Substitutions in an antibody Fv against bacterial acylphosphatase

The target is bacterial acylphosphatase: MLALRFTIQGRVQGVGFRYFVLHHARQLGVKGFVKNLPDGSVLVEAVGNEESVYSLMDLCRQGPPRARITGFLVNDALYTDYEDFIIK

The starting Fv, with heavy and light chains each numbered sequentially: VH: EVQLVESGGGLVQPGGSLRLSCAASGFTISDYYIHWVRQSPGKGLEWVARINPEKDDTRYADSVKGRFTISADTSKNTAYLQMNSLRAEDTAIYYCSRQEFSGNNILDYWGQGTLVTVSS VL: DIQMTQSPILLSASVGDRVTITCRASQDIFQNLAWYQQRTNGSPRLLIYSASNLQSGVPSRFSGSRSGTDFTLTISSLQPEDEADYYCQQTLRLTLTFGAGTKVEIK

Here is the predicted structure of the unmutated complex.
């Protein structure tokens, strides 16, 4: 199991990013959440098998068509007890 | 003062085994990821393995899977690398290094290294 | 795997010179890059993380920058103790991968 936190910076809110992440996370069987932060970034916590979490990360690095990503931070996530993937 | 000290390197024939130790001081290893990284003239720096000692969660490079085992003894504040079925291409200086759980694959402290030579 | 390509392989410079080392990632890793220094007979020492953040205890003459997939380590005024090998590392994912290194020598 791998647990990561992505902070996605740029023009990433109001472009369908959270639904993009939700859709792909559920297809990959990844648990966690996605939310908009007050500073305009998008935060994702992703927990699942290594291949699925890295696949979600690759998709988040591309983002939906209207997104413009200028920064991408990756950290280990400490909380791992998610039952689903949700938008917060 | 954070320190990592590797030991257990030496000369071994192909097919042989060695166990490396990484003794930590100045921090508790169960609060960090511990990595093994090796360095050789032919391949430079090459990541080998990682352990979360608290959860006994291990990861390996493809080149060593099935041959090497990383482990930790938190009561001794020491990590280990058991190396089996050694090959000439495993010849390298082996470092252990530390990563904060929130450190995102950043290796903030390294030991002095221990030399492993695999030769007929 | 993400490949890291460093240049130059060897750099010879005088004390006081501005030194620039380049590292290119084979895919977009954003700011997820670290720089290490390794002196002769020494082990790697973390200098820069997240492309541009200076590690505690590292002299301010070291700096890092990013342009797309190209990363630069700069030593603003080379000192004798900076004679070393320098390596970049992508921090985006396991398997961790490193550049082949740049040797900086004083001449």
């Amino acid at each position: 199991m791998l647990a990561l936190r992505f902070t996605i910076q740029g023009r990433v809110q109001g472009v369908g990013f959270r639904y993009f992440v939700l859709h792909h996370a559920r297809q990959l069987g990844v648990k966690g959440f996605v939310k908009n932060l007050p500073d305009g970034s998008v935060l994702v916590e992703a927990v699942g098998n290594e291949e699925s979490v890295y696949s979600l990360m690759d998709l988040c690095r591309q983002g939906p068509p209207r997104a413009r990503i200028t920064g991408f931070l990756v950290n280990d996530a400490l909380y791992t007890d998610y039952e689903d993937f949700i938008i917060k | 003062e954070v320190q990592l000290v590797e030991s257990g390197g030496g000369l071994v024939q192909p097919g042989g085994s060695l166990r490396l130790s990484c003794a930590a001081s100045g921090f508790t290893i169960s609060d960090y990821y511990i990595h093994w990284v090796r360095q050789s003239p032919g391949k430079g720096l090459e990541w080998v393995a990682r352990i979360n000692p608290e959860k006994d969660d291990t990861r390996y490079a493809d080149s060593v899977k099935g041959r090497f085992t990383i482990s930790a003894d938190t009561s001794k504040n020491t990590a280990y690398l058991q190396m089996n079925s050694l090959r000439a291409e495993d010849t390298a200086i082996y470092y252990c290094s530390r990563q904060e759980f929130s450190g995102n694959n950043i290796l903030d402290y390294w030991g002095q290294g221990t030399l492993v030579t695999v030769s007929s | 795997d993400i490949q890291m390509t460093q240049s130059p392989i060897l750099l010879s410079a005088s004390v006081g010179d501005r030194v620039t080392i380049t590292c290119r990632a084979s895919q977009d890793i954003f700011q997820n890059l670290a720089w290490y220094q390794q002196r002769t007979n020494g082990s790697p020492r973390l200098l820069i993380y997240s492309a541009s953040n200076l590690q505690s205890g590292v002299p301010s003459r070291f700096s890092g920058s990013r342009s797309g997939t190209d990363f630069t380590l700069t030593i603003s005024s080379l000192q004798p103790e900076d004679e070393a090998d320098y390596y970049c590392q992508q921090t985006l994912r396991l398997t961790l991968t490193f550049g082949a290194g740049t040797k900086v020598e004083i001449k």

All structures and binding effects are computational predictions, not experimental measurements.

1. Heavy Asn105Phe replaces a CDR-H3 residue with no stable target contact. Against the starting design, predicted binding is far stronger, and the mutant becomes the incumbent. Phe105 rests against target Leu4 and Asp76, and heavy Gly103 gains a backbone-to-backbone hydrogen bond with Asp76, although heavy Asn104 stops packing against target Val74. The larger side chain probably fills a gap and settles the loop.

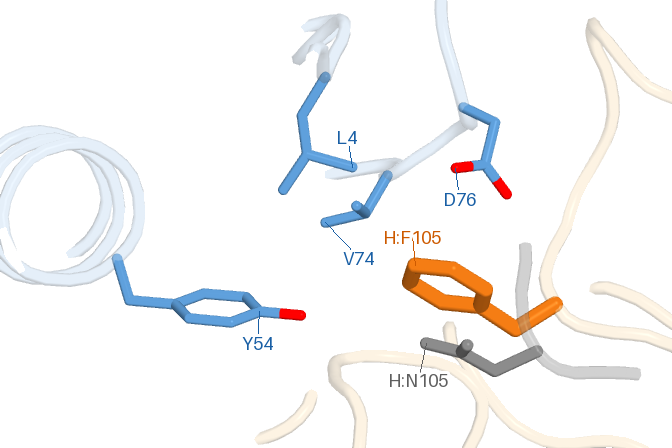
Heavy Asn105Phe with target Leu4, Tyr54, Val74 and Asp76, showing the old side chain in gray, the new in orange and target residues in blue. The close-ups each come from a single predicted structure, whose polar contacts are dashed; the text counts only contacts that most of the models share.

2. Heavy Asn104Tyr accompanies light Asn32Tyr (CDR-L1) and Leu94Ile (CDR-L3). Asn32 hydrogen-bonds to the backbone of target Phe72 and Val74, while the Asn104 and Leu94 backbones bond to target Asn75 and Tyr54, respectively. Predicted affinity is far lower than the incumbent's. No reliable binding geometry emerges, so the cause cannot be traced.

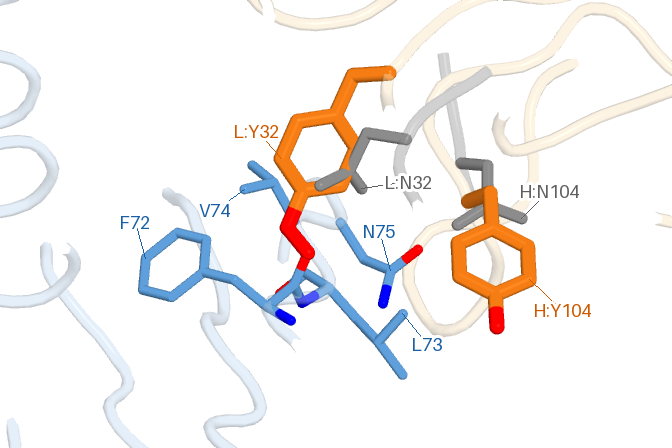
Light Asn32Tyr and heavy Asn104Tyr beside target Phe72 through Asn75.

3. Light Asn32Tyr and Leu94Met alter the same partners of target Phe72, Val74 and Tyr54. Modelled binding worsens sharply, again without a dependable pose. The shared Asn32Tyr is a plausible cause, since a bulky ring cannot reproduce an amide's hydrogen bonds to a strand, but it is not tested alone.

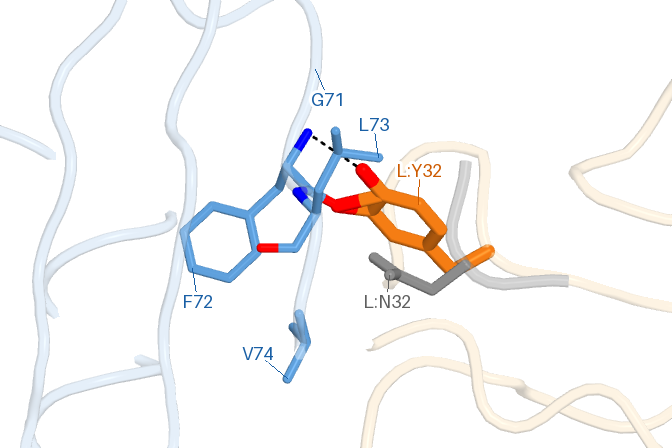
Light Asn32Tyr beside target Gly71 through Val74.

4. Light Gln31Met changes a CDR-L1 residue that hydrogen-bonds to target Gln9 and the Phe72 backbone and lies against Gly71 through Leu73. The prediction is a regression from the incumbent. Methionine keeps the packing but loses the hydrogen bonds, suggesting that the amide matters here.

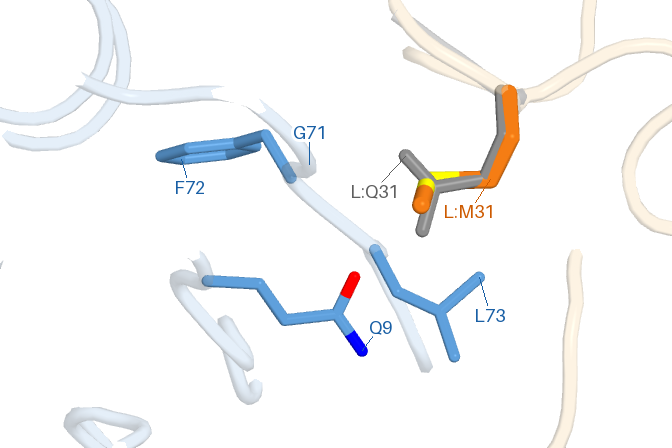
Light Gln31Met with target Gln9 and Gly71 through Leu73.

5. Heavy Gly103Ile joins light Asp28Leu and Leu92Val. The Gly103 and Asp28 backbones bond to target Asp76 and Arg61, respectively, and Leu92 contacts target Met57 and Arg61. Here the substitutions greatly lower predicted binding. No credible complex results. A branched residue replacing glycine may distort CDR-H3, though either light-chain change could contribute.

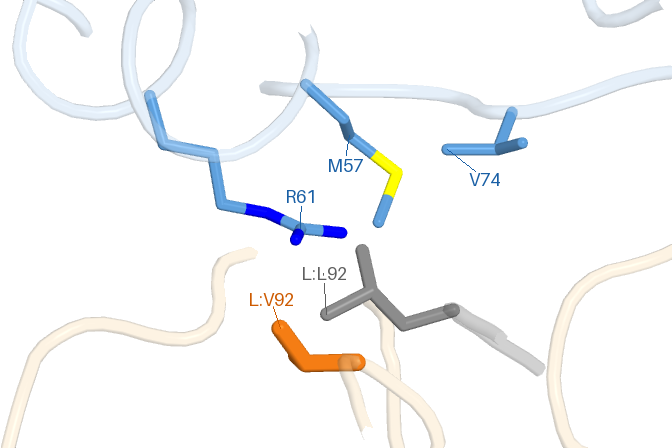
Light Leu92Val with target Met57, Arg61 and Val74.

6. Light Gln31Met, facing target Gln9 and Phe72, is paired with light Arg93Val. In CDR-L3, Arg93 contacts target Tyr54 and Met57 and forms a salt bridge with Asp58, near the like-charged Arg61. Carrying both, the binder is predicted to be severely impaired. Its placement is uncertain, but removing the salt bridge may compound the loss of the amide.

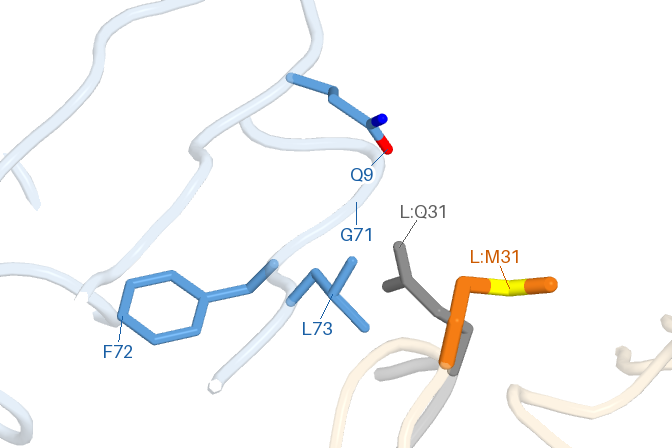
Light Gln31Met, superimposed on the incumbent's pose, with target Gln9 and Gly71 through Leu73.

7. Heavy Asn52Tyr and Asp57Asn alter CDR-H2, where Asn52 has no lasting contact and Asp57 grazes target Met1. Predicted binding is stronger than the incumbent's, and both are carried forward. Both new residues pack against target Tyr79. Asn57 hydrogen-bonds to it and to the target Met1 backbone, and heavy Tyr33 also bonds to Tyr79. Closer engagement of these target loops probably explains the pair's gain.

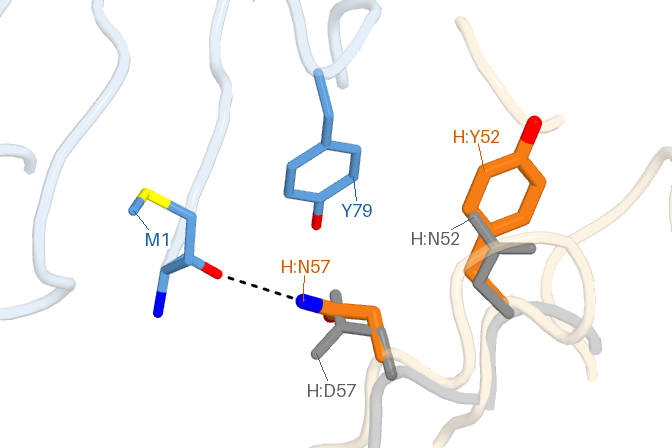
Heavy Asn52Tyr and Asp57Asn with target Met1 and Tyr79.

8. Heavy Ser102Met and light Leu92Tyr replace a serine that brushes target Asn75 and Asp76 and a leucine against target Met57 and Arg61. Computed affinity is similar, so the incumbent stays. Met102 reaches target Leu78, while Tyr92 contacts target Met57, Phe72 and Val74 and hydrogen-bonds to Arg61. Losses elsewhere, including light Gln27's bond to Arg61, may offset these additions.

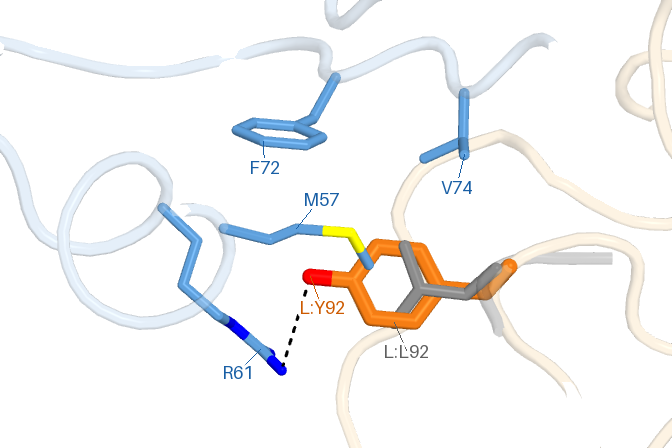
Light Leu92Tyr with target Met57, Arg61, Phe72 and Val74.

9. Heavy Asn104Phe removes an amide that, in the incumbent, bonds to the target Val74 backbone. Predicted binding holds steady, and the substitution is not retained. The ring lies against target Leu73 and Asn75, while heavy Phe105 loses contact with Val74. The new packing apparently balances the losses.

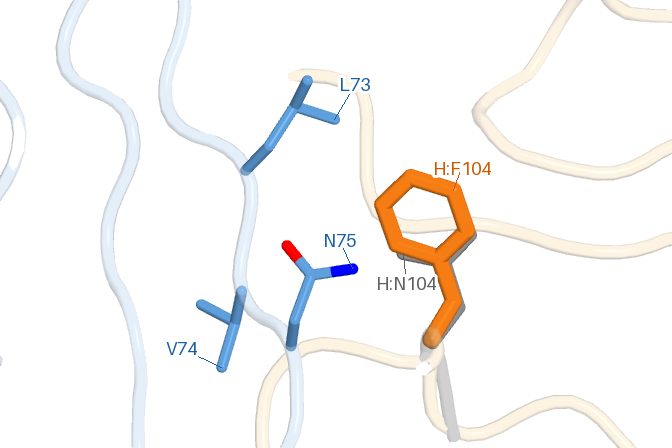
Heavy Asn104Phe with target Leu73, Val74 and Asn75.

10. Heavy Tyr52His exchanges the ring resting against target Tyr79. The prediction is essentially no change from the incumbent, which remains. Histidine still meets Tyr79, but heavy Tyr33 and Asn57 lose their hydrogen bonds to it, suggesting that those bonds contribute little.

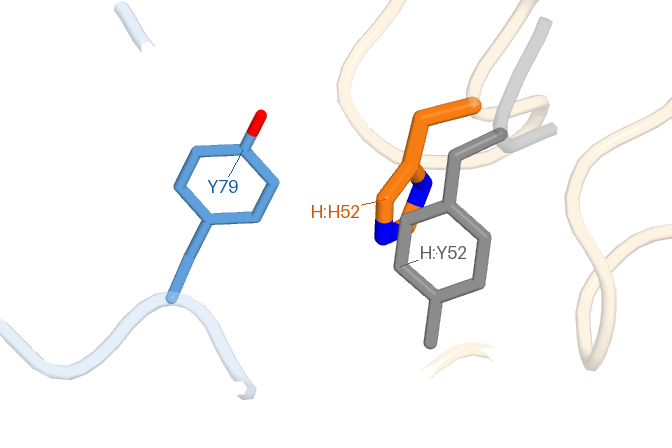
Heavy Tyr52His with target Tyr79.

11. Light Leu94Trp enlarges a residue whose backbone bonds to target Tyr54. Here the substitution lowers predicted binding. Tryptophan keeps that bond, packs against target Leu2, Glu50 and Tyr54, and hydrogen-bonds to Glu50. However, heavy Arg59 loses its packing with Glu50, as does light Phe30 with target Thr70. The bulky indole may displace existing interactions.

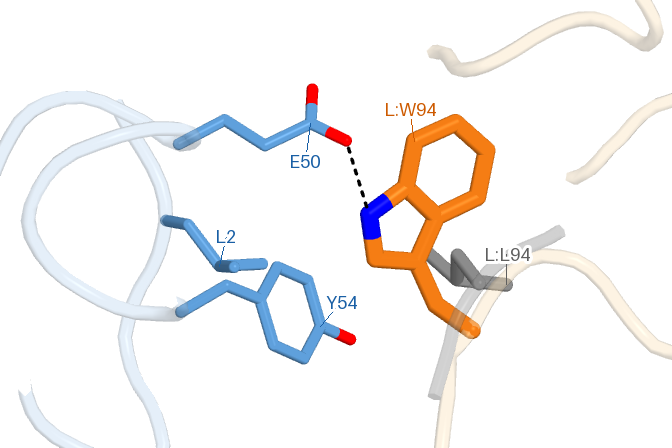
Light Leu94Trp with target Leu2, Glu50 and Tyr54.

12. Heavy Phe101Val and Ser102Pro accompany light Leu92Phe. Phe101 contacts target Leu78, Ser102 skims target Asn75 and Asp76, and Leu92 meets target Met57 and Arg61. Carrying all three, the binder improves in predicted binding and becomes the incumbent. Val101 and Pro102 both touch Leu78, and Phe92 adds target Val74 to the leucine's contacts, although light Gln27 and Phe30 lose contact with Arg61. Wider hydrophobic coverage and a stiffer loop may help, but no substitution can be credited individually.

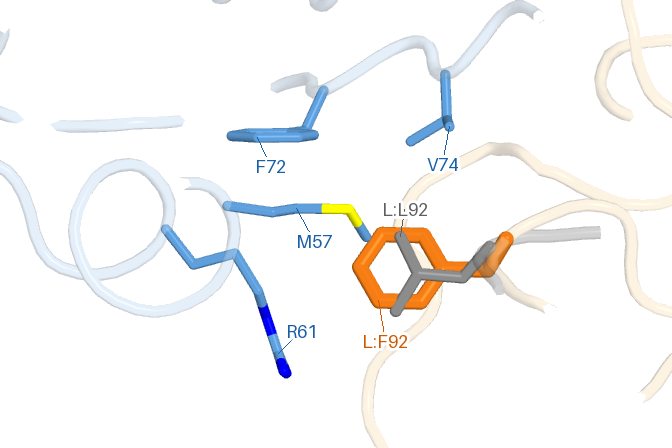
Light Leu92Phe with target Met57, Arg61, Phe72 and Val74.

13. Heavy Gln99Asn and Phe105Asn join light Leu94Pro. Gln99 bonds to target Asp76, Phe105 covers target Leu4, Val74 and Asp76, and the Leu94 backbone bonds to target Tyr54. Against the incumbent, predicted binding is far weaker. Asn99 keeps its bond, but Asn105 scarcely reaches the target, and proline, lacking a backbone NH, only packs against Tyr54. These losses probably outweigh new CDR-H3 bonds to target Asn75.

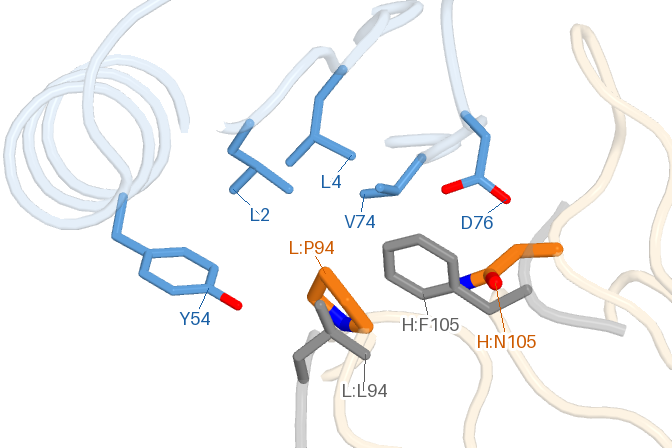
Heavy Phe105Asn and light Leu94Pro with target Leu2, Leu4, Tyr54, Val74 and Asp76.

14. Heavy Gly103Leu and light Phe30Ile replace the backbone partner of target Asp76 and a CDR-L1 ring covering target Ile69, Gly71 and Phe72. Computed affinity is far lower than the incumbent's. No trustworthy pose is available to explain it. As in mutant 5, losing glycine may strain the loop, but that change is not isolated.

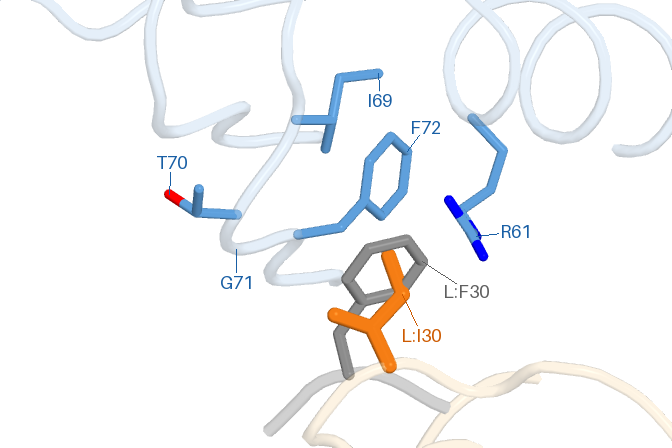
Light Phe30Ile with target Arg61 and Ile69 through Phe72.

15. Light Phe30Tyr and Asn32Gln modify that same ring and the amide bonded to the target Phe72 and Val74 backbone. Modelled binding worsens greatly. Tyr30 loses target Ile69, Gln32 keeps only the Val74 bond, and light Gln31 loses its bond to target Gln9. CDR-L1 appears to fit this strand too closely for this conservative pair of changes.

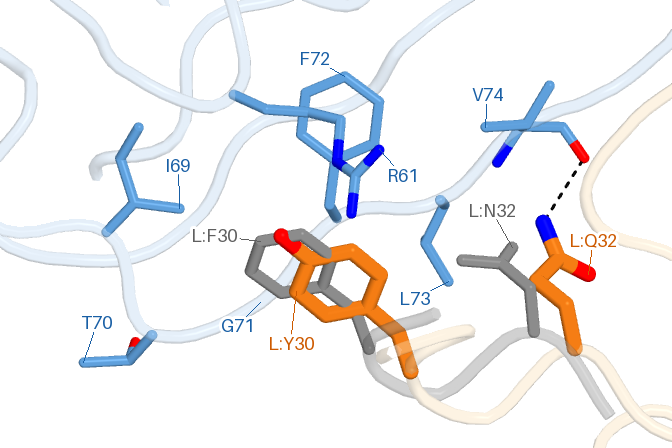
Light Phe30Tyr and Asn32Gln with target Arg61 and Ile69 through Val74.

16. Heavy Val101Phe and Phe105Gln change the valine against target Leu78 and the ring over target Leu4, Val74 and Asp76. The prediction is no appreciable change, and the incumbent stands. Phe101 spreads across target Asp76 through Tyr79, while Gln105 packs against and hydrogen-bonds to Asp76. Together they may compensate for the lost hydrophobic contacts.

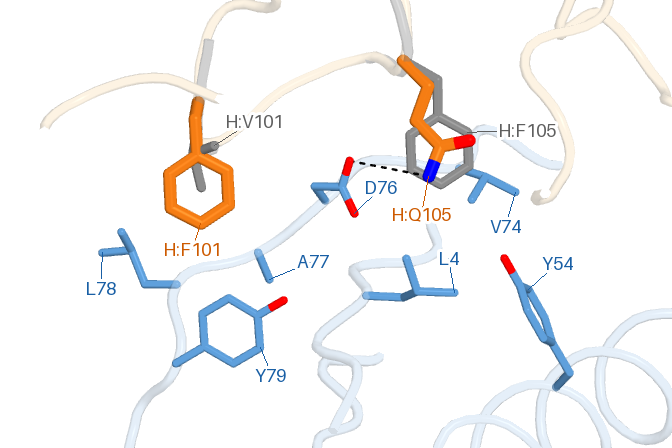
Heavy Val101Phe and Phe105Gln with target Leu4, Val74 and Asp76 through Tyr79.

17. Heavy Tyr52Asp and light Gln31Asp replace the ring against target Tyr79 and the glutamine engaging target Gln9, Phe72 and Leu73. Here the pair lowers predicted binding. Asp52 hardly reaches Tyr79, and Asp31 makes no persistent contact. Aspartate is probably too short at these sites, and its charge is costly to bury.

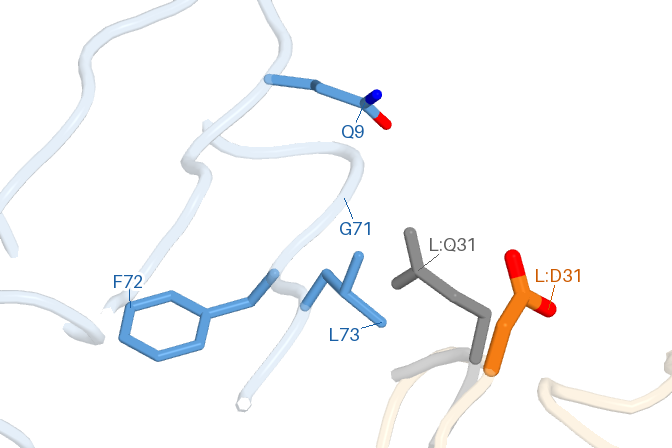
Light Gln31Asp with target Gln9 and Gly71 through Leu73.

Mutant 12 is the best design overall, with a confidently modelled interface and predicted binding far stronger than the starting design's. It carries heavy Asn52Tyr, Asp57Asn, Phe101Val, Ser102Pro and Asn105Phe, plus light Leu92Phe.

Final sequence: VH: EVQLVESGGGLVQPGGSLRLSCAASGFTISDYYIHWVRQSPGKGLEWVARIYPEKDNTRYADSVKGRFTISADTSKNTAYLQMNSLRAEDTAIYYCSRQEVPGNFILDYWGQGTLVTVSS VL: DIQMTQSPILLSASVGDRVTITCRASQDIFQNLAWYQQRTNGSPRLLIYSASNLQSGVPSRFSGSRSGTDFTLTISSLQPEDEADYYCQQTFRLTLTFGAGTKVEIK

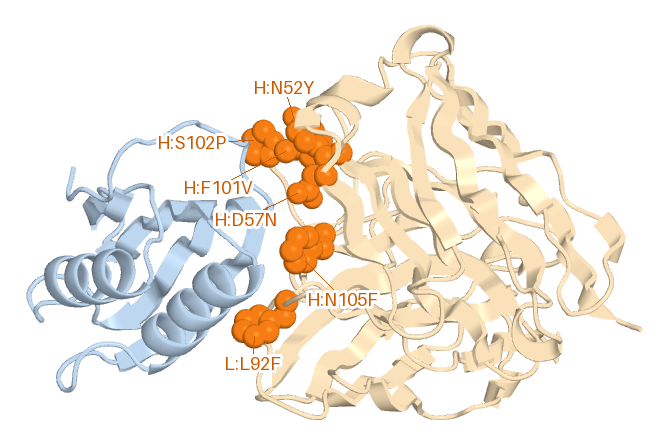
The final complex, with the target pale blue, the binder pale orange and side chains that differ from the start as orange spheres.

The predictions favor a binder that hydrogen-bonds along the backbone of the target's Phe72–Asp76 strand and packs against the surrounding surface. On the heavy chain, position 105 benefits from reach: phenylalanine gives the clearest gain over asparagine, and glutamine is tolerated alongside Phe101. Gln99 and Gly103 hold target Asp76, nonpolar residues at heavy 101 and 102 cover target Leu78, and a ring at heavy 52, together with Asn57, engages target Tyr79. Heavy 104 accepts asparagine or phenylalanine.

On the light chain, the predictions favor Phe30 and the amides of Gln31 and Asn32 along the strand. They also favor a large hydrophobic residue at 92 against target Met57, Arg93 opposite target Asp58, and leucine at 94 with its backbone bonded to target Tyr54. They disfavor methionine at light 31 and tryptophan at light 94. Combined substitutions also argue, less directly, against enlarging light Asn32, replacing heavy Gly103, or introducing proline at light 94 or aspartate at light 31 and heavy 52. Added contacts appear to offer little when they displace existing ones.